Mutating a minibinder against ubiquitin-conjugating enzyme E2 B

Target, ubiquitin-conjugating enzyme E2 B: MSTPARRRLMRDFKRLQEDPPVGVSGAPSENNIMQWNAVIFGPEGTPFEDGTFKLVIEFSEEYPNKPPTVRFLSKMFHPNVYADGSICLDILQNRWSPTYDVSSILTSIQSLLDEPNPNSPANSQAAQLYQENKREYEKRVSAIVEQSWNDS

Starting binder: QEEDEEIEELIEKILKLLNAIHKLISSKFLSLFEESDDDGGNSSKFKKLFHLQILYHEARRKLRRLLRRIRRRERRRRRQ

All structures here were predicted, and every effect on binding is a computed judgment of the modelled interface, not a measurement.

1. I54S+R72K was inferior by the score to the starting binder, which remained the running best. The mutations made a hydrophobic side chain small and polar and exchanged one positive residue for another, both in the binder's second helix. Neither sequence could be placed reliably on the target, so there were no contacts to explain the drop.

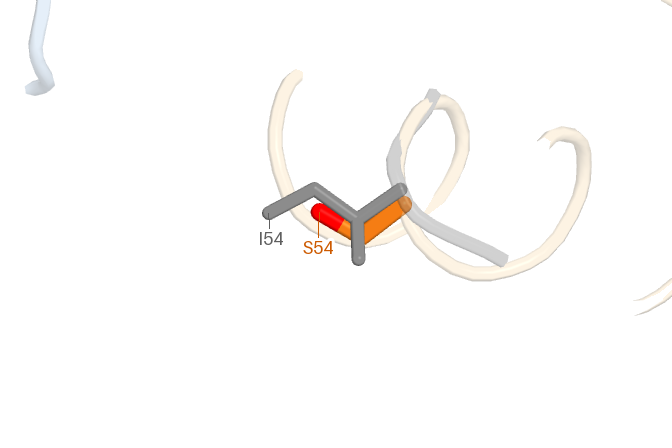
I54S, with the old binder laid onto the new pose, the old side chain gray and the new one orange; target residues, blue elsewhere, are too distant to be drawn. Dashes in these pictures mark polar contacts in a single prediction; the description keeps to bonds found in a majority of the models.

2. F33L+I54F also came out inferior to the start and was dropped. It removed an aromatic ring from the first helix and added one to the second. The placement stayed uncertain, and the effects of the two mutations could not be separated.

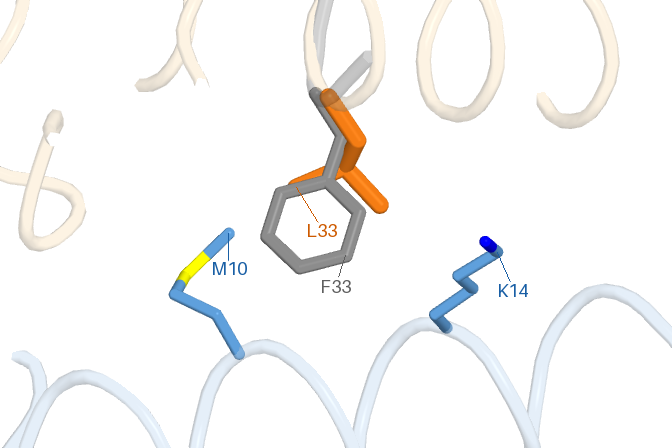
F33L near target Met10 and Lys14, with the old binder laid onto the new pose.

3. L30R was inferior by the score, leaving the start as the running best. A hydrophobic residue in the first helix became long and positively charged, but with no dependable binding mode, contacts could not say why that hurt.

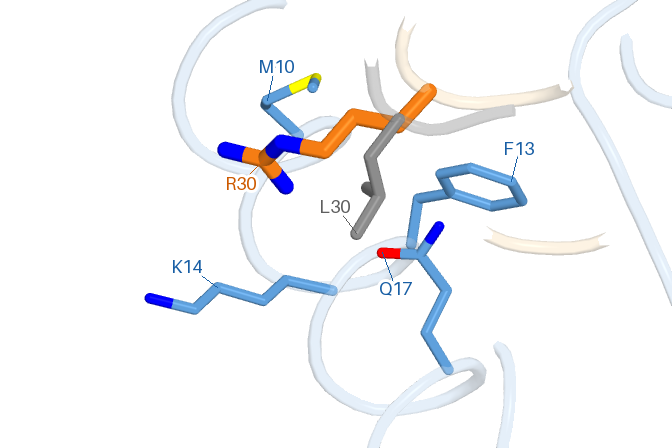
L30R with target Met10, Phe13, Lys14 and Gln17.

4. I54V was far superior by the score and became the running best. The binder now had a well-defined pose, with its Val54 resting against Val39 on a target strand. Valine keeps isoleucine's branched, hydrophobic character with one carbon fewer, which may have let the helix settle against the strand. Serine and phenylalanine had not achieved this, though each came with a second mutation. One small contact hardly explains so large a change.

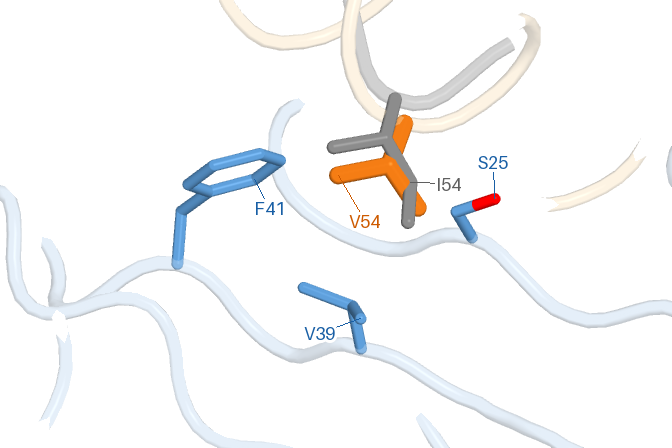
I54V with target Ser25, Val39 and Phe41.

5. S26A proved far inferior to the running best and was discarded. Ser26, in the binder's first helix, had both touched and hydrogen-bonded to target Gln17, whereas alanine kept only the touch. Binder Gln53 also lost its hydrogen bonds to target Ser25 and the Gly26 backbone, and binder Phe46 left target Asn31. A new contact between binder Ser43 and target Glu30 did not make up for this. The small hydroxyl probably helped hold a wider polar network in register.

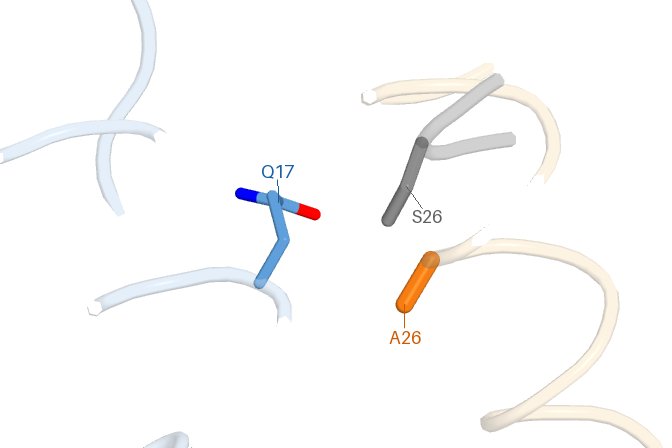
S26A beside target Gln17.

6. F29Y was superior by the score and joined I54V in the running best. In the first helix, the tyrosine ring lay against target Phe13 and Ala27, just as the phenylalanine had. Elsewhere, binder His22 gained a hydrogen bond to target Gln17, while binder Leu30 lost contact with target Phe13 and binder Phe33 with target Ile33. The added hydroxyl had no partner of its own, so the benefit may have come from a small shift of the helix.

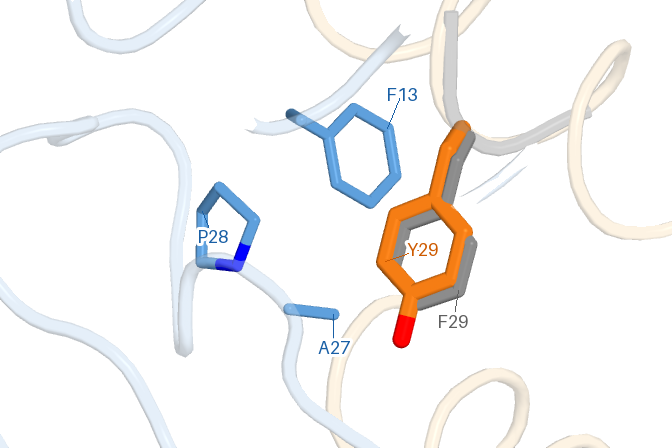
F29Y with target Phe13, Ala27 and Pro28.

7. E58A was level with the running best and was not kept. Glu58, in the second helix, had leaned on target Phe41, and alanine still reached that ring. Binder Leu30 and Phe33 regained the contacts lost in design 6, while binder Phe46 lost target Ser29. The negative charge appeared dispensable, as one might expect beside a nonpolar ring.

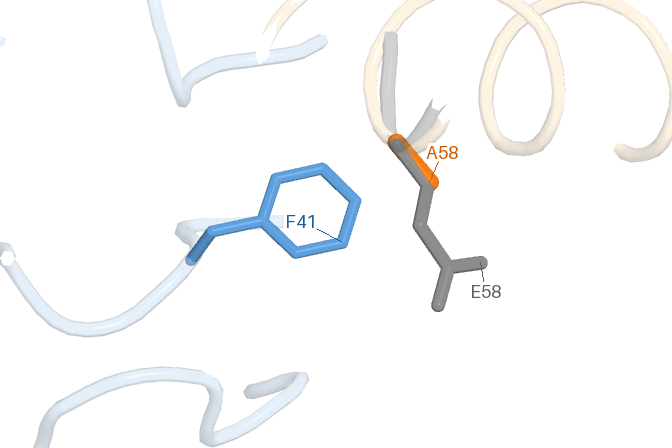
E58A beside target Phe41.

8. H57Q was far inferior by the score and was set aside. His57, in the second helix, had fitted against target Pro20 and Ser25 and hydrogen-bonded to the Val24 backbone. Glutamine bonded to the backbones of target Pro21, Gly23 and Val24 and touched Phe41, but gave up the ring's packing. Binder His22 shifted from the side chain of target Gln17 to its backbone and to Pro20, binder Tyr29 bonded to the target's Pro28 backbone, and binder Phe33 lost target Phe13. Extra hydrogen bonds apparently could not replace the fit of the compact histidine ring.

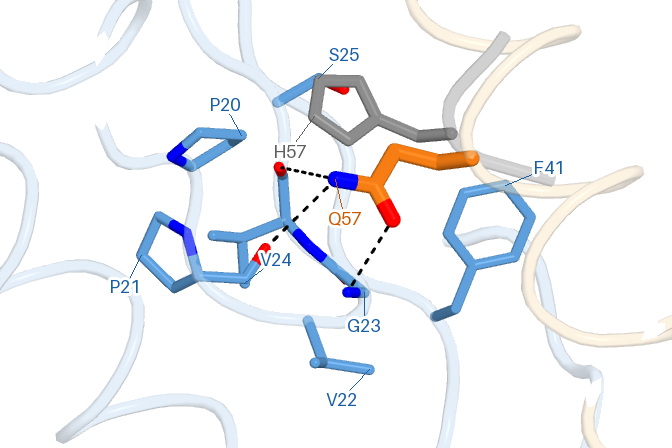
H57Q with target Pro20 through Ser25 and Phe41.

9. L24A tied with the running best, which stayed as it was. Neither leucine nor alanine at this first-helix position made a lasting contact with the target, which probably explains why trimming the side chain mattered so little.

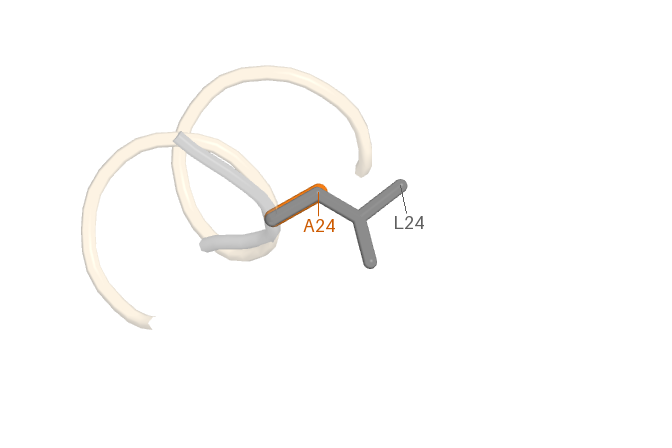
L24A, with no target residue near enough to be drawn.

10. R61W+R65Y came out inferior by the score and was not adopted. In the second helix, Arg61 had touched target Phe41 and formed a salt bridge with Asp50, while Arg65 had touched target Glu44 and paired with Glu49 and Asp50. Tryptophan spread over target Val22, Gly23, Phe41 and Pro43, and tyrosine still touched Glu44, but these salt bridges were gone. Among other shifts, binder His22 lost its hydrogen bond to target Gln17 and binder Phe50 left target Gly26. Removing both positive charges from an acidic patch was a plausible cause, although the added bulk could also have contributed.

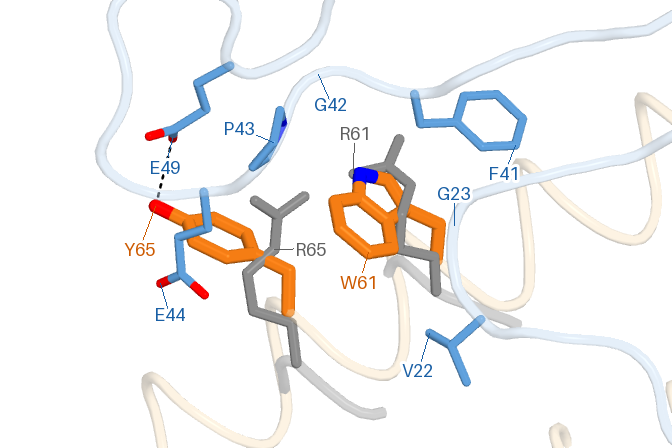
R61W+R65Y with target Val22, Gly23, Phe41, Pro43, Glu44 and Glu49.

11. S43G was far inferior to the running best and went no further. Binder Ser43 had only grazed target Ser29, and glycine only grazed target Glu30. Target Phe13 lost its contact with binder Phe33 and gained one with Leu30. These changes did not account for so large a drop, though flexible glycine may have loosened the beginning of the second helix.

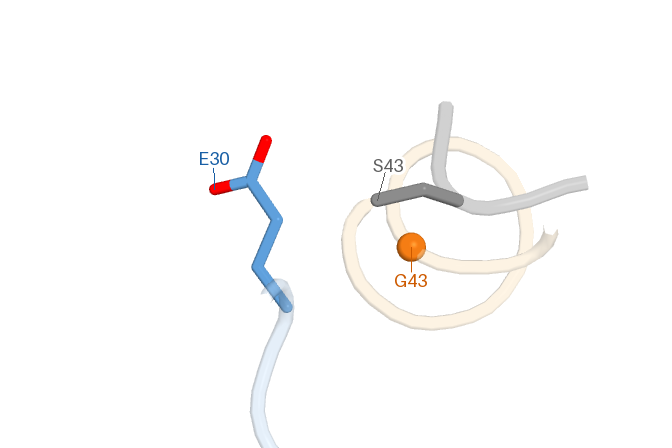
S43G near target Glu30, with the old binder laid onto the new pose.

12. Q53K was far inferior by the score, and the running best stood. Gln53, in the second helix, had hydrogen-bonded to target Gln17, Ser25 and the Gly26 backbone. With lysine, the binder no longer had a reliable pose. A glutamine amide can both donate and accept hydrogen bonds, while lysine's charged tip only donates, so it probably could not serve the same partners.

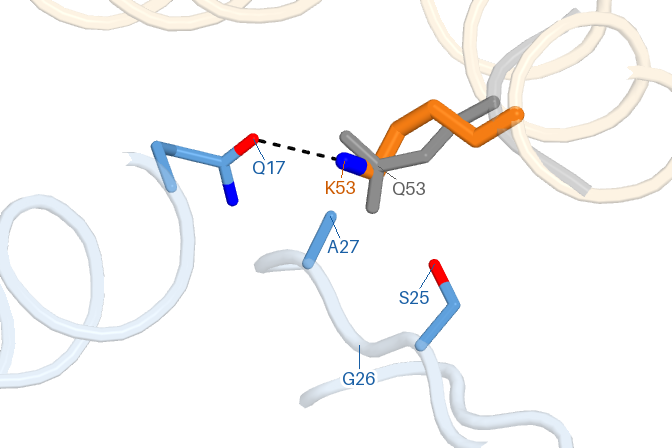
Q53K with target Gln17, Ser25, Gly26 and Ala27.

13. Y56R was likewise far inferior and was dropped. Tyr56, in the second helix, had merely brushed target Pro20, yet arginine left the binder's placement uncertain. That faint contact did not explain the result. The ring may have supported the binder's own fold, or another positive charge may have been unwelcome there.

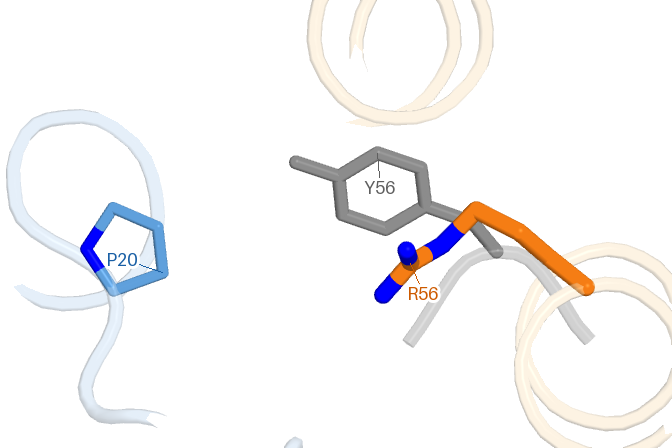
Y56R near target Pro20.

14. F46Y was on a par with the running best, so Phe46 stayed. Both rings, early in the second helix, covered the target loop of Ser29, Glu30 and Asn31. This polar loop seemed to accommodate a hydroxyl without rewarding it.

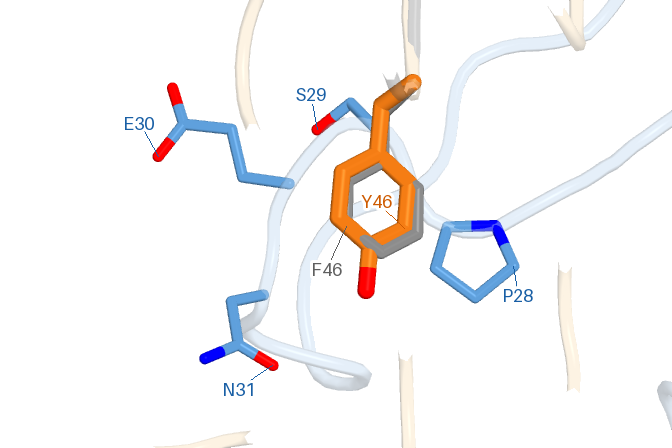
F46Y with target Pro28, Ser29, Glu30 and Asn31.

15. F33M+Q53S was far inferior by the score and was discarded. Binder Phe33 had nestled against target Met10, Phe13 and Pro28, and binder Gln53 had supplied the hydrogen bonds described in design 12. The variant had no trustworthy pose. Methionine lacks a flat ring and serine lacks glutamine's reach, so either or both could have been responsible.

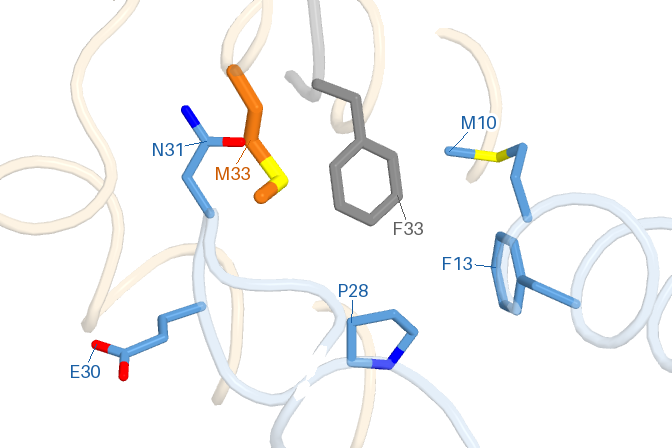
F33M with target Met10, Phe13 and Pro28, the variant laid onto the earlier design's pose.

16. F50Q+H57W finished far inferior to the running best and was not kept. Phe50, in the second helix, had covered target Gly26, Ala27, Asn37, Ala38 and Val39, a strand surface whose small residues leave room for a ring. Glutamine put a polar group there, while tryptophan enlarged the ring that had fitted beside target Pro20 and Ser25. The pose became uncertain, and neither mutation could be singled out.

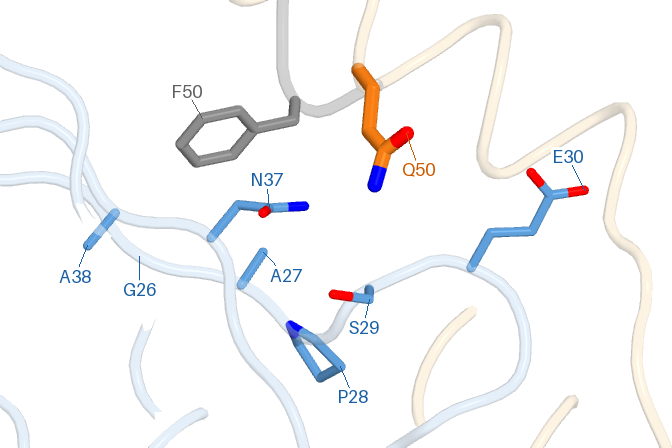
F50Q with target Gly26 through Glu30, Asn37 and Ala38.

17. F33H was far inferior by the score, leaving the running best in place. This single mutation in the first helix was enough to lose the well-defined pose. Histidine is aromatic but smaller and more polar than phenylalanine, so the patch formed by target Met10, Phe13 and Pro28 probably needed a large hydrophobic ring.

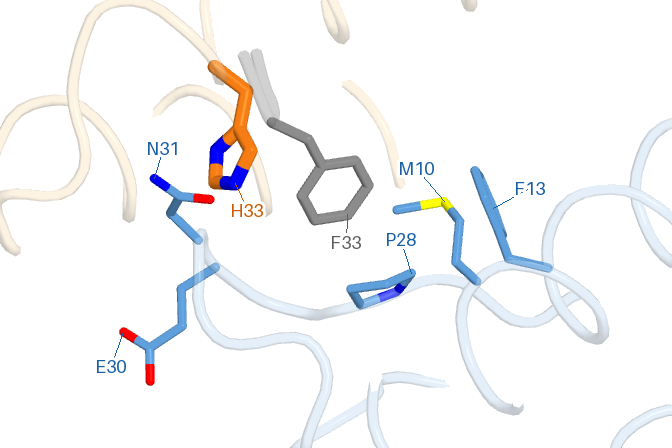
F33H with target Met10, Phe13 and Pro28, the variant laid onto the earlier design's pose.

18. S26E+D37A was also far inferior and was set aside. Binder Ser26 had hydrogen-bonded to target Gln17, while Asp37, in the binder's loop, had made only glancing contact with target Asn31. No dependable pose remained. Glutamate may have been too long for serine's place, consistent with the sensitivity seen in design 5, but D37A was never tested alone.

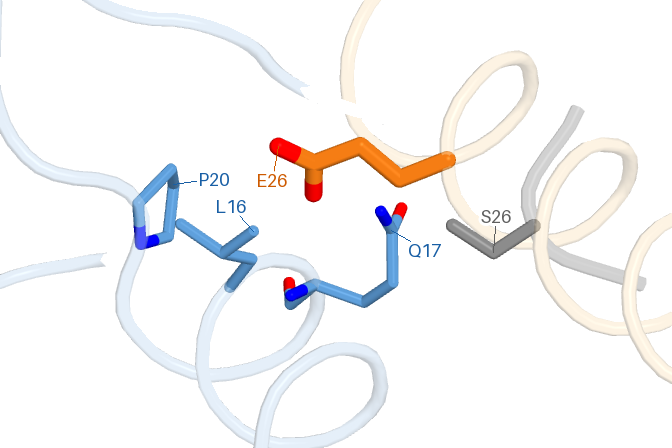
S26E with target Leu16, Gln17 and Pro20.

19. S44R+R61M was superior by the score and became the running best. Binder position 44, in the second helix, made no lasting target contact as serine or arginine. Met61 gave up the salt bridge to target Asp50, kept Phe41 and added Val22, nonpolar partners that suit its flexible side chain. Binder Arg65 and Arg69 gained salt bridges to target Glu44. Unlike design 10, this one retained Arg65, which may have let position 61 turn hydrophobic while the acidic patch stayed paired. Neither mutation was tested alone, so the credit belongs to the pair.

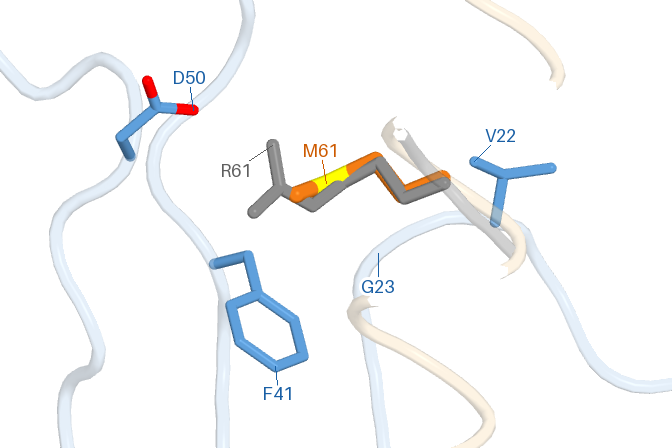
R61M with target Val22, Gly23, Phe41 and Asp50.

Design 19 was the best overall, carrying F29Y+S44R+I54V+R61M. It was far superior to the start by the score, and its interface was predicted with confidence.

Final binder: QEEDEEIEELIEKILKLLNAIHKLISSKYLSLFEESDDDGGNSRKFKKLFHLQVLYHEARMKLRRLLRRIRRRERRRRRQ

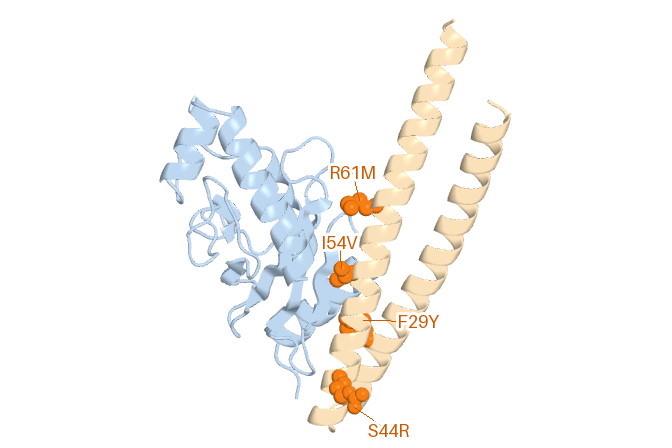
The whole final complex, with the target pale blue, the binder pale orange and the side chains that differ from the start as orange spheres.

For this target, the predictions favor hydrophobic packing around a precise polar center. On the binder's first helix, that means Phe33 against target Met10, Phe13 and Pro28, and Tyr29 against Phe13 and Ala27. On the second, it means Phe50 and the small Val54 on the target's strands, either Phe or Tyr at 46 over the Ser29 to Asn31 loop, and the compact His57 ring beside Pro20 and Ser25. At the center, binder His22, Ser26 and Gln53 hydrogen-bond to target Gln17, with Gln53 also reaching Ser25 and Gly26. Farther along, the favored design sets Met61 on target Val22 and Phe41, and arginines at 65, 68 and 69 against Glu44, with Arg65 also pairing with Glu49 and Asp50.

Binder positions 24 and 58 tolerated alanine. The predictions argue against removing the Ser26 hydroxyl, making position 33 polar, putting lysine at 53 or glutamine at 57, and trading both Arg61 and Arg65 for aromatics. They also favor keeping Ser43 and Tyr56, which mattered far more than their faint target contacts suggested.